# Designing a minibinder against a Paenibacillus histidine phosphatase family protein

The target is a histidine phosphatase family protein from Paenibacillus.

Target sequence: MRSIGLVRHFRVVVRRPKRAWLTAEQFNAWMDLYDYADIEPADFDPNGQEWDECISSDLPRAAATAGGIFSGTVRYTDKLREIKFAAVNLPGVRLHYNLWLLLGRLAWYFGHRSQPEGRQATEHRAREVADLLQTEYSAANVLTVTHGAFMQVLVKELRTRGYKGSRILHPRNGKLYLFQFEGD

Starting binder: QLARFFSESDREEARRAAEYLDSDSIAELRSLSPEGREAFAAAVLAAYSSQGANSSELKAILAYLMGEDDQ

Folding the sequences together gives this model.
């Protein structure tokens, strides 16, 4: 039985400025700070099984996580990157961090021009990742190190292809989420 | 009030969209005063309408996120 193990990278060391009133520019600066922050290494529970292969997002936080949890050679792809994200342009508006985030996710969902990547583009690269997993890793138990928002899109694609695993609404950092194909 | 009536299709789309949203972000939106929620909804609708977004669908999503969907 082949397993896909999805892992969201370990927690980054910077904290969101949840109580600050941010402009769009200040929000984007925090997103950039987050993108290059170091991780807090943690213990990893492999769910009592051996993992044959590891693929990872090439973003530093994911790469550092993959290197900490897998002892073999990690393969990297930009197709596992987090959804690229930017503040919706609201001139003169200040919002808390989480409201900017909510706006941006809505903009992503509808393919609004403020976002470098819309939902359809993200769904396409989730299909490419699922194709990769089913072709080049079809005979392996594979760790897949990625990011919170992209993981949700990838999980929906895997379930469409007949993989069984938990619905993941809020991926926890460093937690293993197991998916197994139930095809006969 | 954002809207008085939503189709079943719009409500289902709202639930699907909400699955991609962070629970802390939804909680913060719901913690705004009624005036704050109205201002936020107005800003979103204004920003997205120039993109040609379906305003009925967007209104249904905002109502769902704000806990104002029908019971």
């Amino acid at each position: 039985m082949r397993s896909i193990g999805l892992v969201r990278h370990f927690r980054v060391v910077v904290r969101r400025p949840k109580r600050a009133w941010l402009t769009a520019e200040q929000f984007n600066a925090w997103m950039d700070l987050y993108d290059y922050a170091d991780i807090e290494p943690a213990d990893f529970d492999p769910n009592g099984q051996e993992w044959d292969e590891c693929i990872s997002s090439d973003l530093p936080r994911a790469a550092a996580t993959a290197g900490g949890i897998f002892s073999g050679t990690v393969r990297y792809t930009d197709k596992l990157r987090e959804i690229k994200f930017a503040a919706v342009n609201l001139p003169g508006v200040r919002l808390h961090y989480n409201l900017w985030l909510l706006l941006g996710r809505l903009a992503w969902y509808f393919g609004h021009r403020s976002q470098p990547e819309g939902r359809q583009a993200t769904e396409h690269r989730a299909r490419e990742v699922a194709d990769l997993l089913q072709t080049e890793y079809s005979a392996a138990n594979v760790l897949t190190v990625t990011h919170g928002a992209f993981m949700q899109v990838l999980v929906k694609e895997l379930r469409t292809r007949g993989y069984k695993g938990s619905r993941i609404l809020h991926p926890r950092n460093g937690k293993l989420y197991l998916f197994q194909f139930e095809g006969d | 009030q954002l809207a008085r009536f939503f189709s079943e299709s719009d409500r289902e789309e709202a639930r699907r969209a909400a699955e991609y949203l962070d629970s802390d972000s939804i909680a913060e939106l719901r913690s705004l005063s009624p005036e704050g929620r109205e201002a936020f909804a107005a800003a979103v609708l204004a920003a997205y309408s120039s993109q040609g977004a379906n305003s009925s669908e967007l209104k249904a999503i905002l109502a769902y996120l704000m806990g104002e969907d029908d019971q």

All structures and outcomes here reflect how a structure prediction model sees the interface; none was measured in the lab.

## 1. Positions 20 and 25

With threonine in place of Tyr20 and histidine in place of Ser25, the binder's predicted affinity is lower. Tyr20, on helix 1, lies against the target's Trp108, Tyr109, Val153 and Lys156. Threonine keeps only Trp108, though its backbone gains a hydrogen bond to target Arg105. On helix 2, His25 still bonds to target Asn98 and adds Leu101, so the lost ring is the likelier cause.

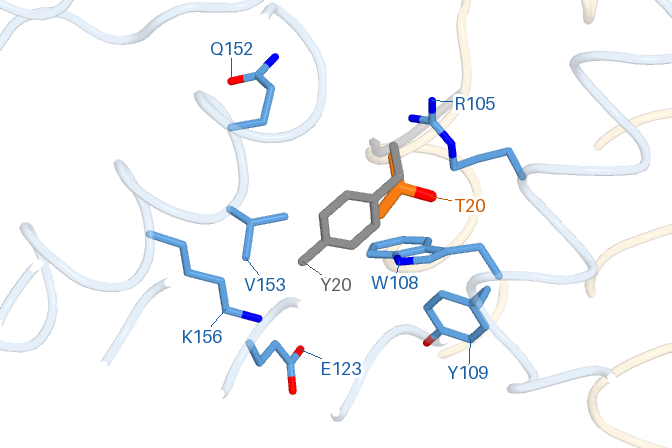
Threonine (orange) in place of Tyr20 (gray), with target residues in blue, including Trp108, Tyr109 and Lys156. Throughout, dashed lines are the polar contacts of just the one model drawn; the text counts only contacts that most of the models share.

## 2. Positions 16 and 20

Glutamine in place of Arg16 and arginine in place of Tyr20 are expected to reduce affinity sharply. The binder's Arg16 only grazed target Tyr109, so little is lost there directly. Arg20 still reaches the target's Trp108 and Tyr109, but brings a positive charge close to Lys156, and that repulsion probably contributes.

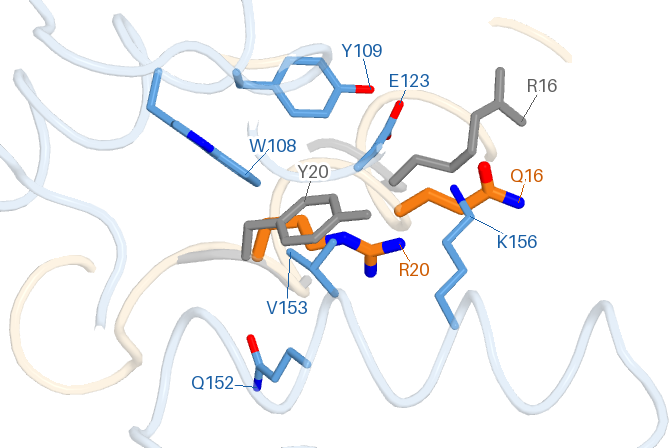
Arginine in place of Tyr20 and glutamine in place of Arg16, with target Trp108, Tyr109 and Lys156.

## 3. Positions 23 and 44

With glutamate in place of Ser23 and alanine in place of Val44, predicted affinity is higher. Serine hardly reached target His170, whereas the longer glutamate rests against it and forms a hydrogen bond. Ala44, on helix 3, mostly withdraws from target Leu103, while the binder's Leu21 and Phe40 pick up target Leu106 and Leu99, respectively. Either the new bond or this repacking could explain the gain. This variant becomes the working design.

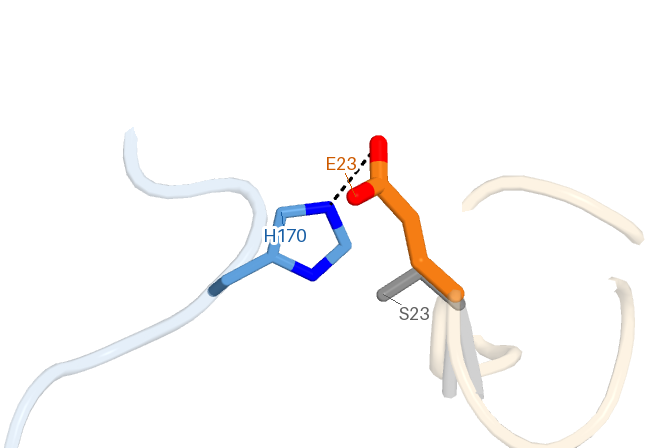
Glutamate in place of Ser23, beside target His170.

## 4. Positions 19, 51, 57 and 65

This variant has aspartate in place of Glu19, leucine in place of Gln51, isoleucine in place of Glu57 and tryptophan in place of Leu65. It is expected to be a much weaker binder. Leu51 loses glutamine's contact with the target's His112 and Arg113, and Asp19 trades a backbone hydrogen bond to target Gln152 for a salt bridge with Lys156. On helix 4, Ile57 stays on target Phe110 and Trp65 reaches Leu102 and Leu106. The binder's Leu21 and Phe40 each lose one of those leucines, suggesting crowding by tryptophan, but no substitution is isolated.

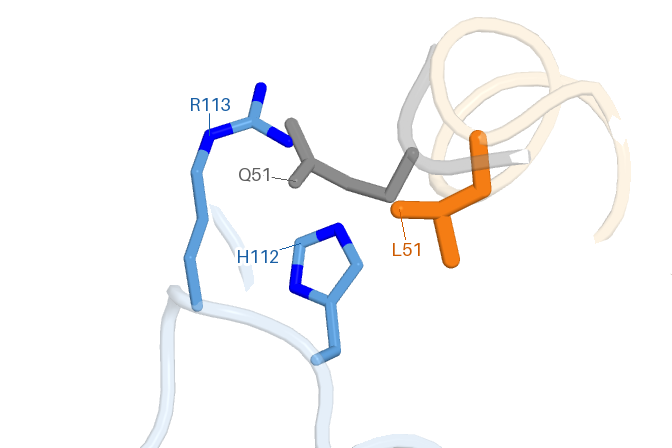
Leucine in place of Gln51, with target His112 and Arg113.

## 5. Positions 22 and 48

Proline in place of Asp22 and phenylalanine in place of Tyr48 are expected to enhance affinity. Proline, in the loop after helix 1, settles against the target's Leu101 and Arg105, which aspartate only brushed, and may also stiffen the turn. Phe48 gives up tyrosine's hydrogen bonds to the target backbone at Leu103 and Ala107, but nestles among Val88, Leu103, Leu106, Ala107 and His112. This largely nonpolar site apparently does not need the hydroxyl. Both substitutions join the working design.

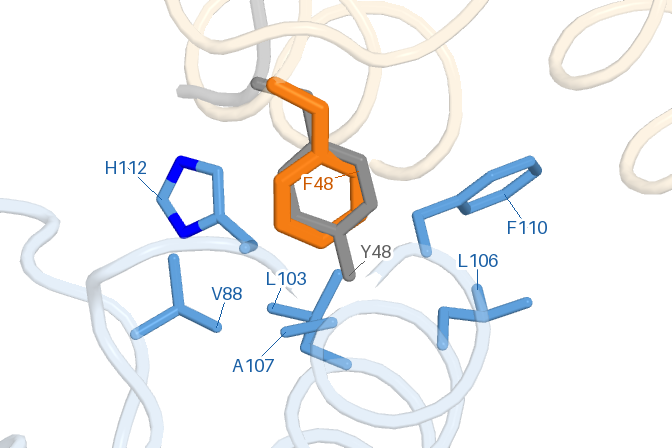
Phenylalanine in place of Tyr48, among target Val88, Leu103, Leu106, Ala107 and His112.

## 6. Positions 17, 43, 47 and 53

Next come valine in place of each of Ala17, Ala47 and Ala53, and isoleucine in place of Ala43. The result is expected to be a stronger binder. On helix 3, Ile43 now sits on target Leu90, and Val47 swaps a backbone hydrogen bond to target His112 for packing against Val88, Leu90 and His112. Val17 and Val53 keep the alanines' target partners, Tyr109 and Phe110. Fuller coverage of hydrophobic surface is a plausible explanation, although Phe48 loses some contact. All four are carried into the working design.

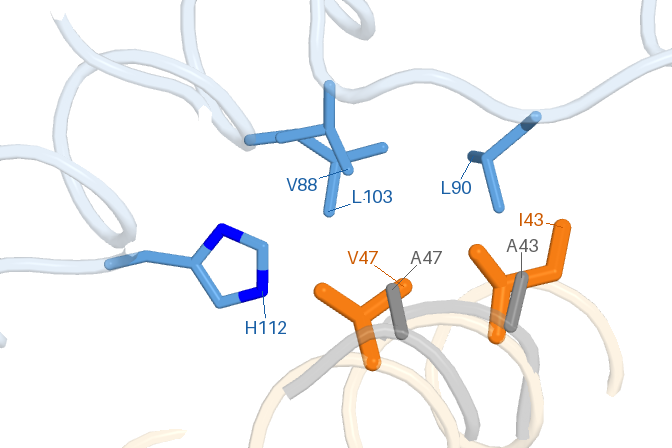
Valine in place of Ala47 and isoleucine in place of Ala43, with target Val88, Leu90 and His112.

## 7. Positions 51 and 54

Alanine in place of Gln51 and threonine in place of Asn54 leave predicted affinity about the same. Gln51 hydrogen-bonds to the target loop at Gly111, His112 and Arg113, and alanine gives all that up. Position 54 has no lasting contact either way. Perhaps water satisfies these polar groups equally well. The working design stays unchanged.

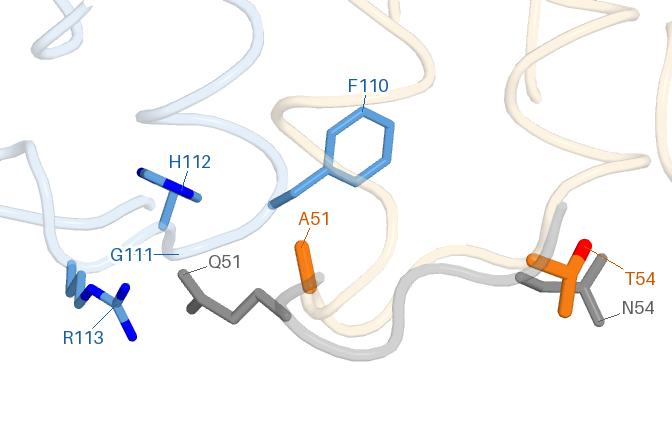
Alanine in place of Gln51 and threonine in place of Asn54, with target residues Phe110 through Arg113.

## 8. Positions 50 and 51

With glycine in place of Ser50 and serine in place of Gln51, predicted affinity hardly moves. Position 50 loses a marginal contact with target Arg113, and Ser51 only skims His112, which now bonds to the backbone of binder Val47. Glutamine again looks dispensable, so its loss alone is unlikely to explain variant 4. Neither substitution is kept.

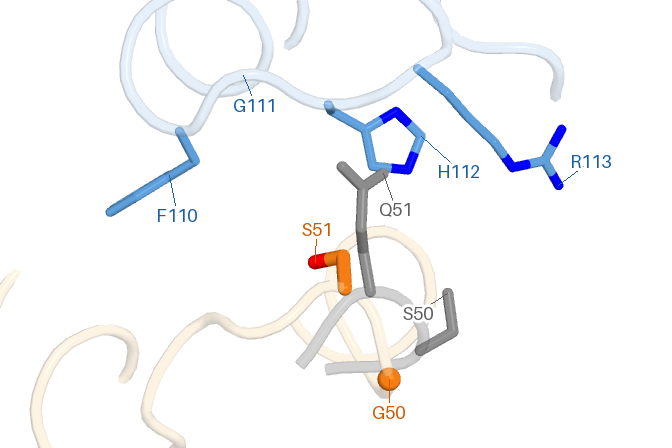
Serine in place of Gln51 and glycine in place of Ser50, near target His112 and Arg113.

## 9. Positions 23 and 25

Aspartate in place of Glu23 and asparagine in place of Ser25 are expected neither to help nor to hurt. The shorter acid loses the hydrogen bond to target His170, and Asn25 lets go of target Asn98 while keeping Leu102. This casts doubt on the His170 bond as the source of the gain in variant 3. The working design stands.

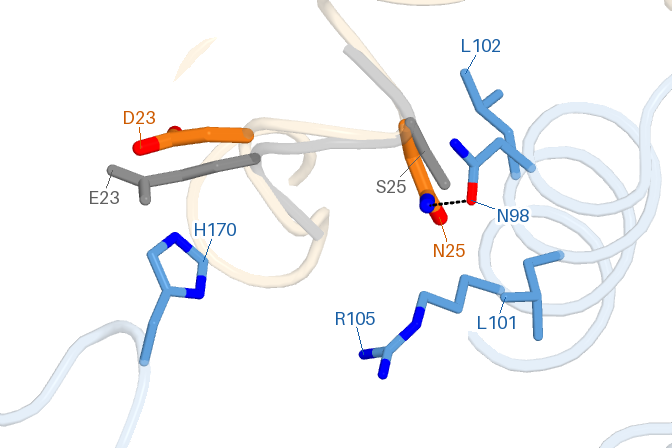
Asparagine in place of Ser25 and aspartate in place of Glu23, with target Asn98, Leu102 and His170.

## 10. Positions 58 and 65

Given threonine in place of Leu58 and lysine in place of Leu65, the binder has a far lower predicted affinity. These leucines only graze the target's Phe110 and Leu102, and their replacements make no steady contact. Binder Gln51 also loses its bond to target His112, but such small changes do not explain the drop. Polar side chains here may disturb how helix 4 packs within the binder.

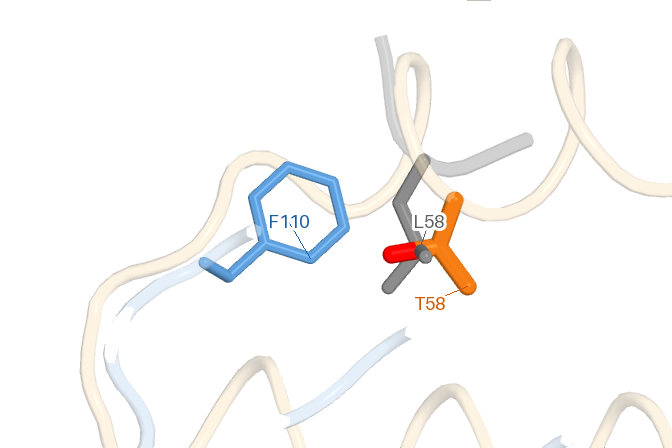
Threonine in place of Leu58, near target Phe110.

## 11. Positions 20 and 32

Histidine in place of Tyr20 and phenylalanine in place of Leu32 give essentially unchanged predicted affinity. His20 leaves the target's Trp108, Tyr109 and Lys156 for Gln152 and Leu169, keeping its backbone bond to Arg105. Binder Glu57 takes over from Glu13 on target Tyr109, and Phe32 covers target Leu99 as leucine did. A different ring thus seems able to find compensating contacts at position 20. Neither substitution is adopted.

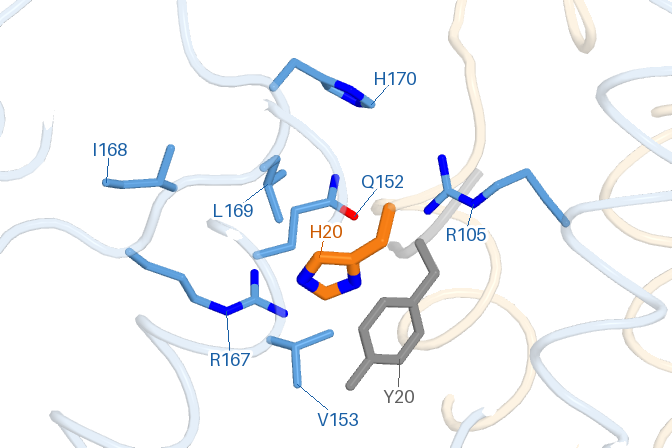
Histidine in place of Tyr20, with target Arg105, Gln152 and Leu169.

## 12. Positions 28 and 65

Predicted affinity holds about level with phenylalanine in place of Glu28 and alanine in place of Leu65. Phe28 lies against the target's His96, Asn98 and Leu99, as glutamate did, but without its hydrogen bonds; nonpolar contact may compensate. Ala65 makes no steady target contact, suggesting that variant 10 suffered from lysine itself or from Thr58, rather than from simply losing Leu65. The working design is retained.

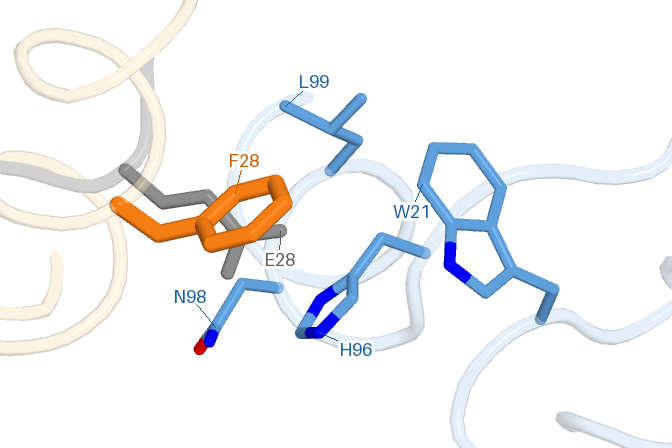
Phenylalanine in place of Glu28, against target His96, Asn98 and Leu99.

## 13. Positions 21, 29, 32 and 47

Tyrosine in place of Leu21, isoleucine in place of Leu29, histidine in place of Leu32 and methionine in place of Val47 are together expected to hurt badly. Tyr21 bonds to the backbone of target Leu102 but loses Leu106, and neighbouring Pro22 comes off the target's Leu101 and Arg105. Ile29 gains target Leu99, while the more polar His32 nearly leaves it. Met47 exchanges target Leu90 for Leu103. A bulky tyrosine may be displacing the loop, though any of the four could contribute.

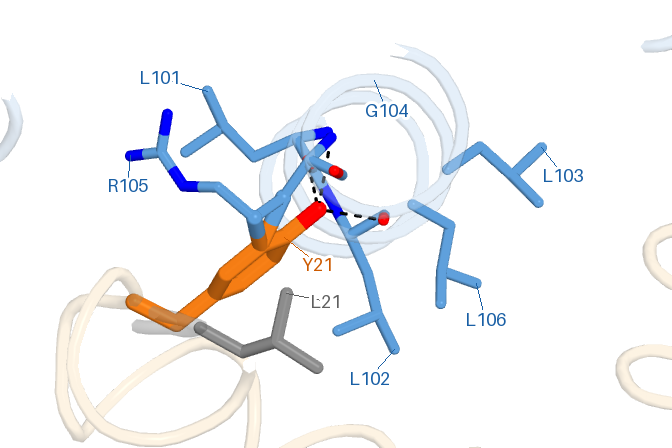
Tyrosine in place of Leu21, beside target Leu102, Arg105 and Leu106.

## 14. Positions 25 and 43

Threonine in place of Ser25 and asparagine in place of Ile43 make little difference to predicted affinity. Thr25 loses serine's hydrogen bond to target Asn98 but adds contact with Leu101. Asn43 still lies on target Leu90, so isoleucine's hydrophobicity may not have been central to variant 6. Neither is carried forward.

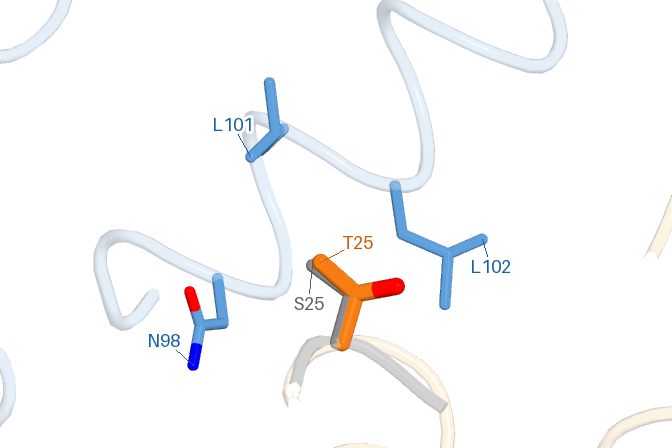
Threonine in place of Ser25, with target Asn98, Leu101 and Leu102.

## 15. Positions 13, 17, 40 and 65

With leucine in place of both Glu13 and Phe40, threonine in place of Val17 and valine in place of Leu65, this variant is expected to be a weaker binder. Phe40 spans the target's Leu99, Leu102 and Leu103, whereas leucine reaches only Leu103. Leu13 loses the hydrogen bond to target Tyr109, Thr17 supplies one, and Val65 sits clear of the target. Reduced coverage at position 40 is a likely, though unisolated, cause.

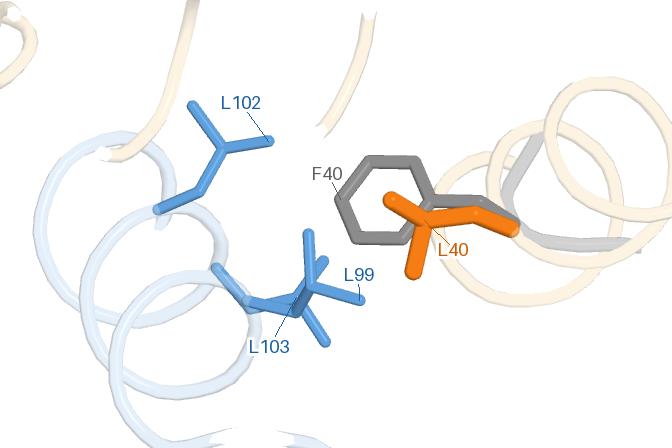
Leucine in place of Phe40, with target Leu99, Leu102 and Leu103.

## What this target wants

The best design is variant 6, which combines the substitutions of variants 3, 5 and 6. Its interface is confidently modelled, and its predicted affinity is far higher than at the start.

Final binder: QLARFFSESDREEARRVAEYLPEDSIAELRSLSPEGREAFAAIALAVFSSQGVNSSELKAILAYLMGEDDQ

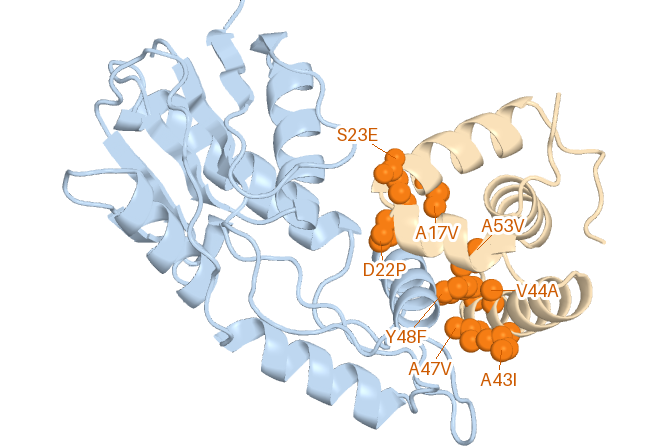
The final complex, with the target pale blue, the binder pale orange and side chains that differ from the start as orange spheres.

The predictions favor close nonpolar packing along the target's leucine-rich helix, from Leu99 to Phe110, and onto Val88 and Leu90. On the binder, that means leucine at 21, proline at 22, a hydrophobic residue at 32, phenylalanine at 40 and 48, and valine at 17, 47 and 53. Position 20 appears to want a ring, either tyrosine or histidine. The side-chain hydrogen bonds from positions 23, 25, 28 and 51 seem optional.

The predictions disfavor threonine at binder position 20, and especially arginine there, near target Lys156. They also caution against extra bulk at 21 or 65, a smaller residue at 40, and polar replacements for the helix 4 leucines. Because every substitution came with others, these preferences remain inferences.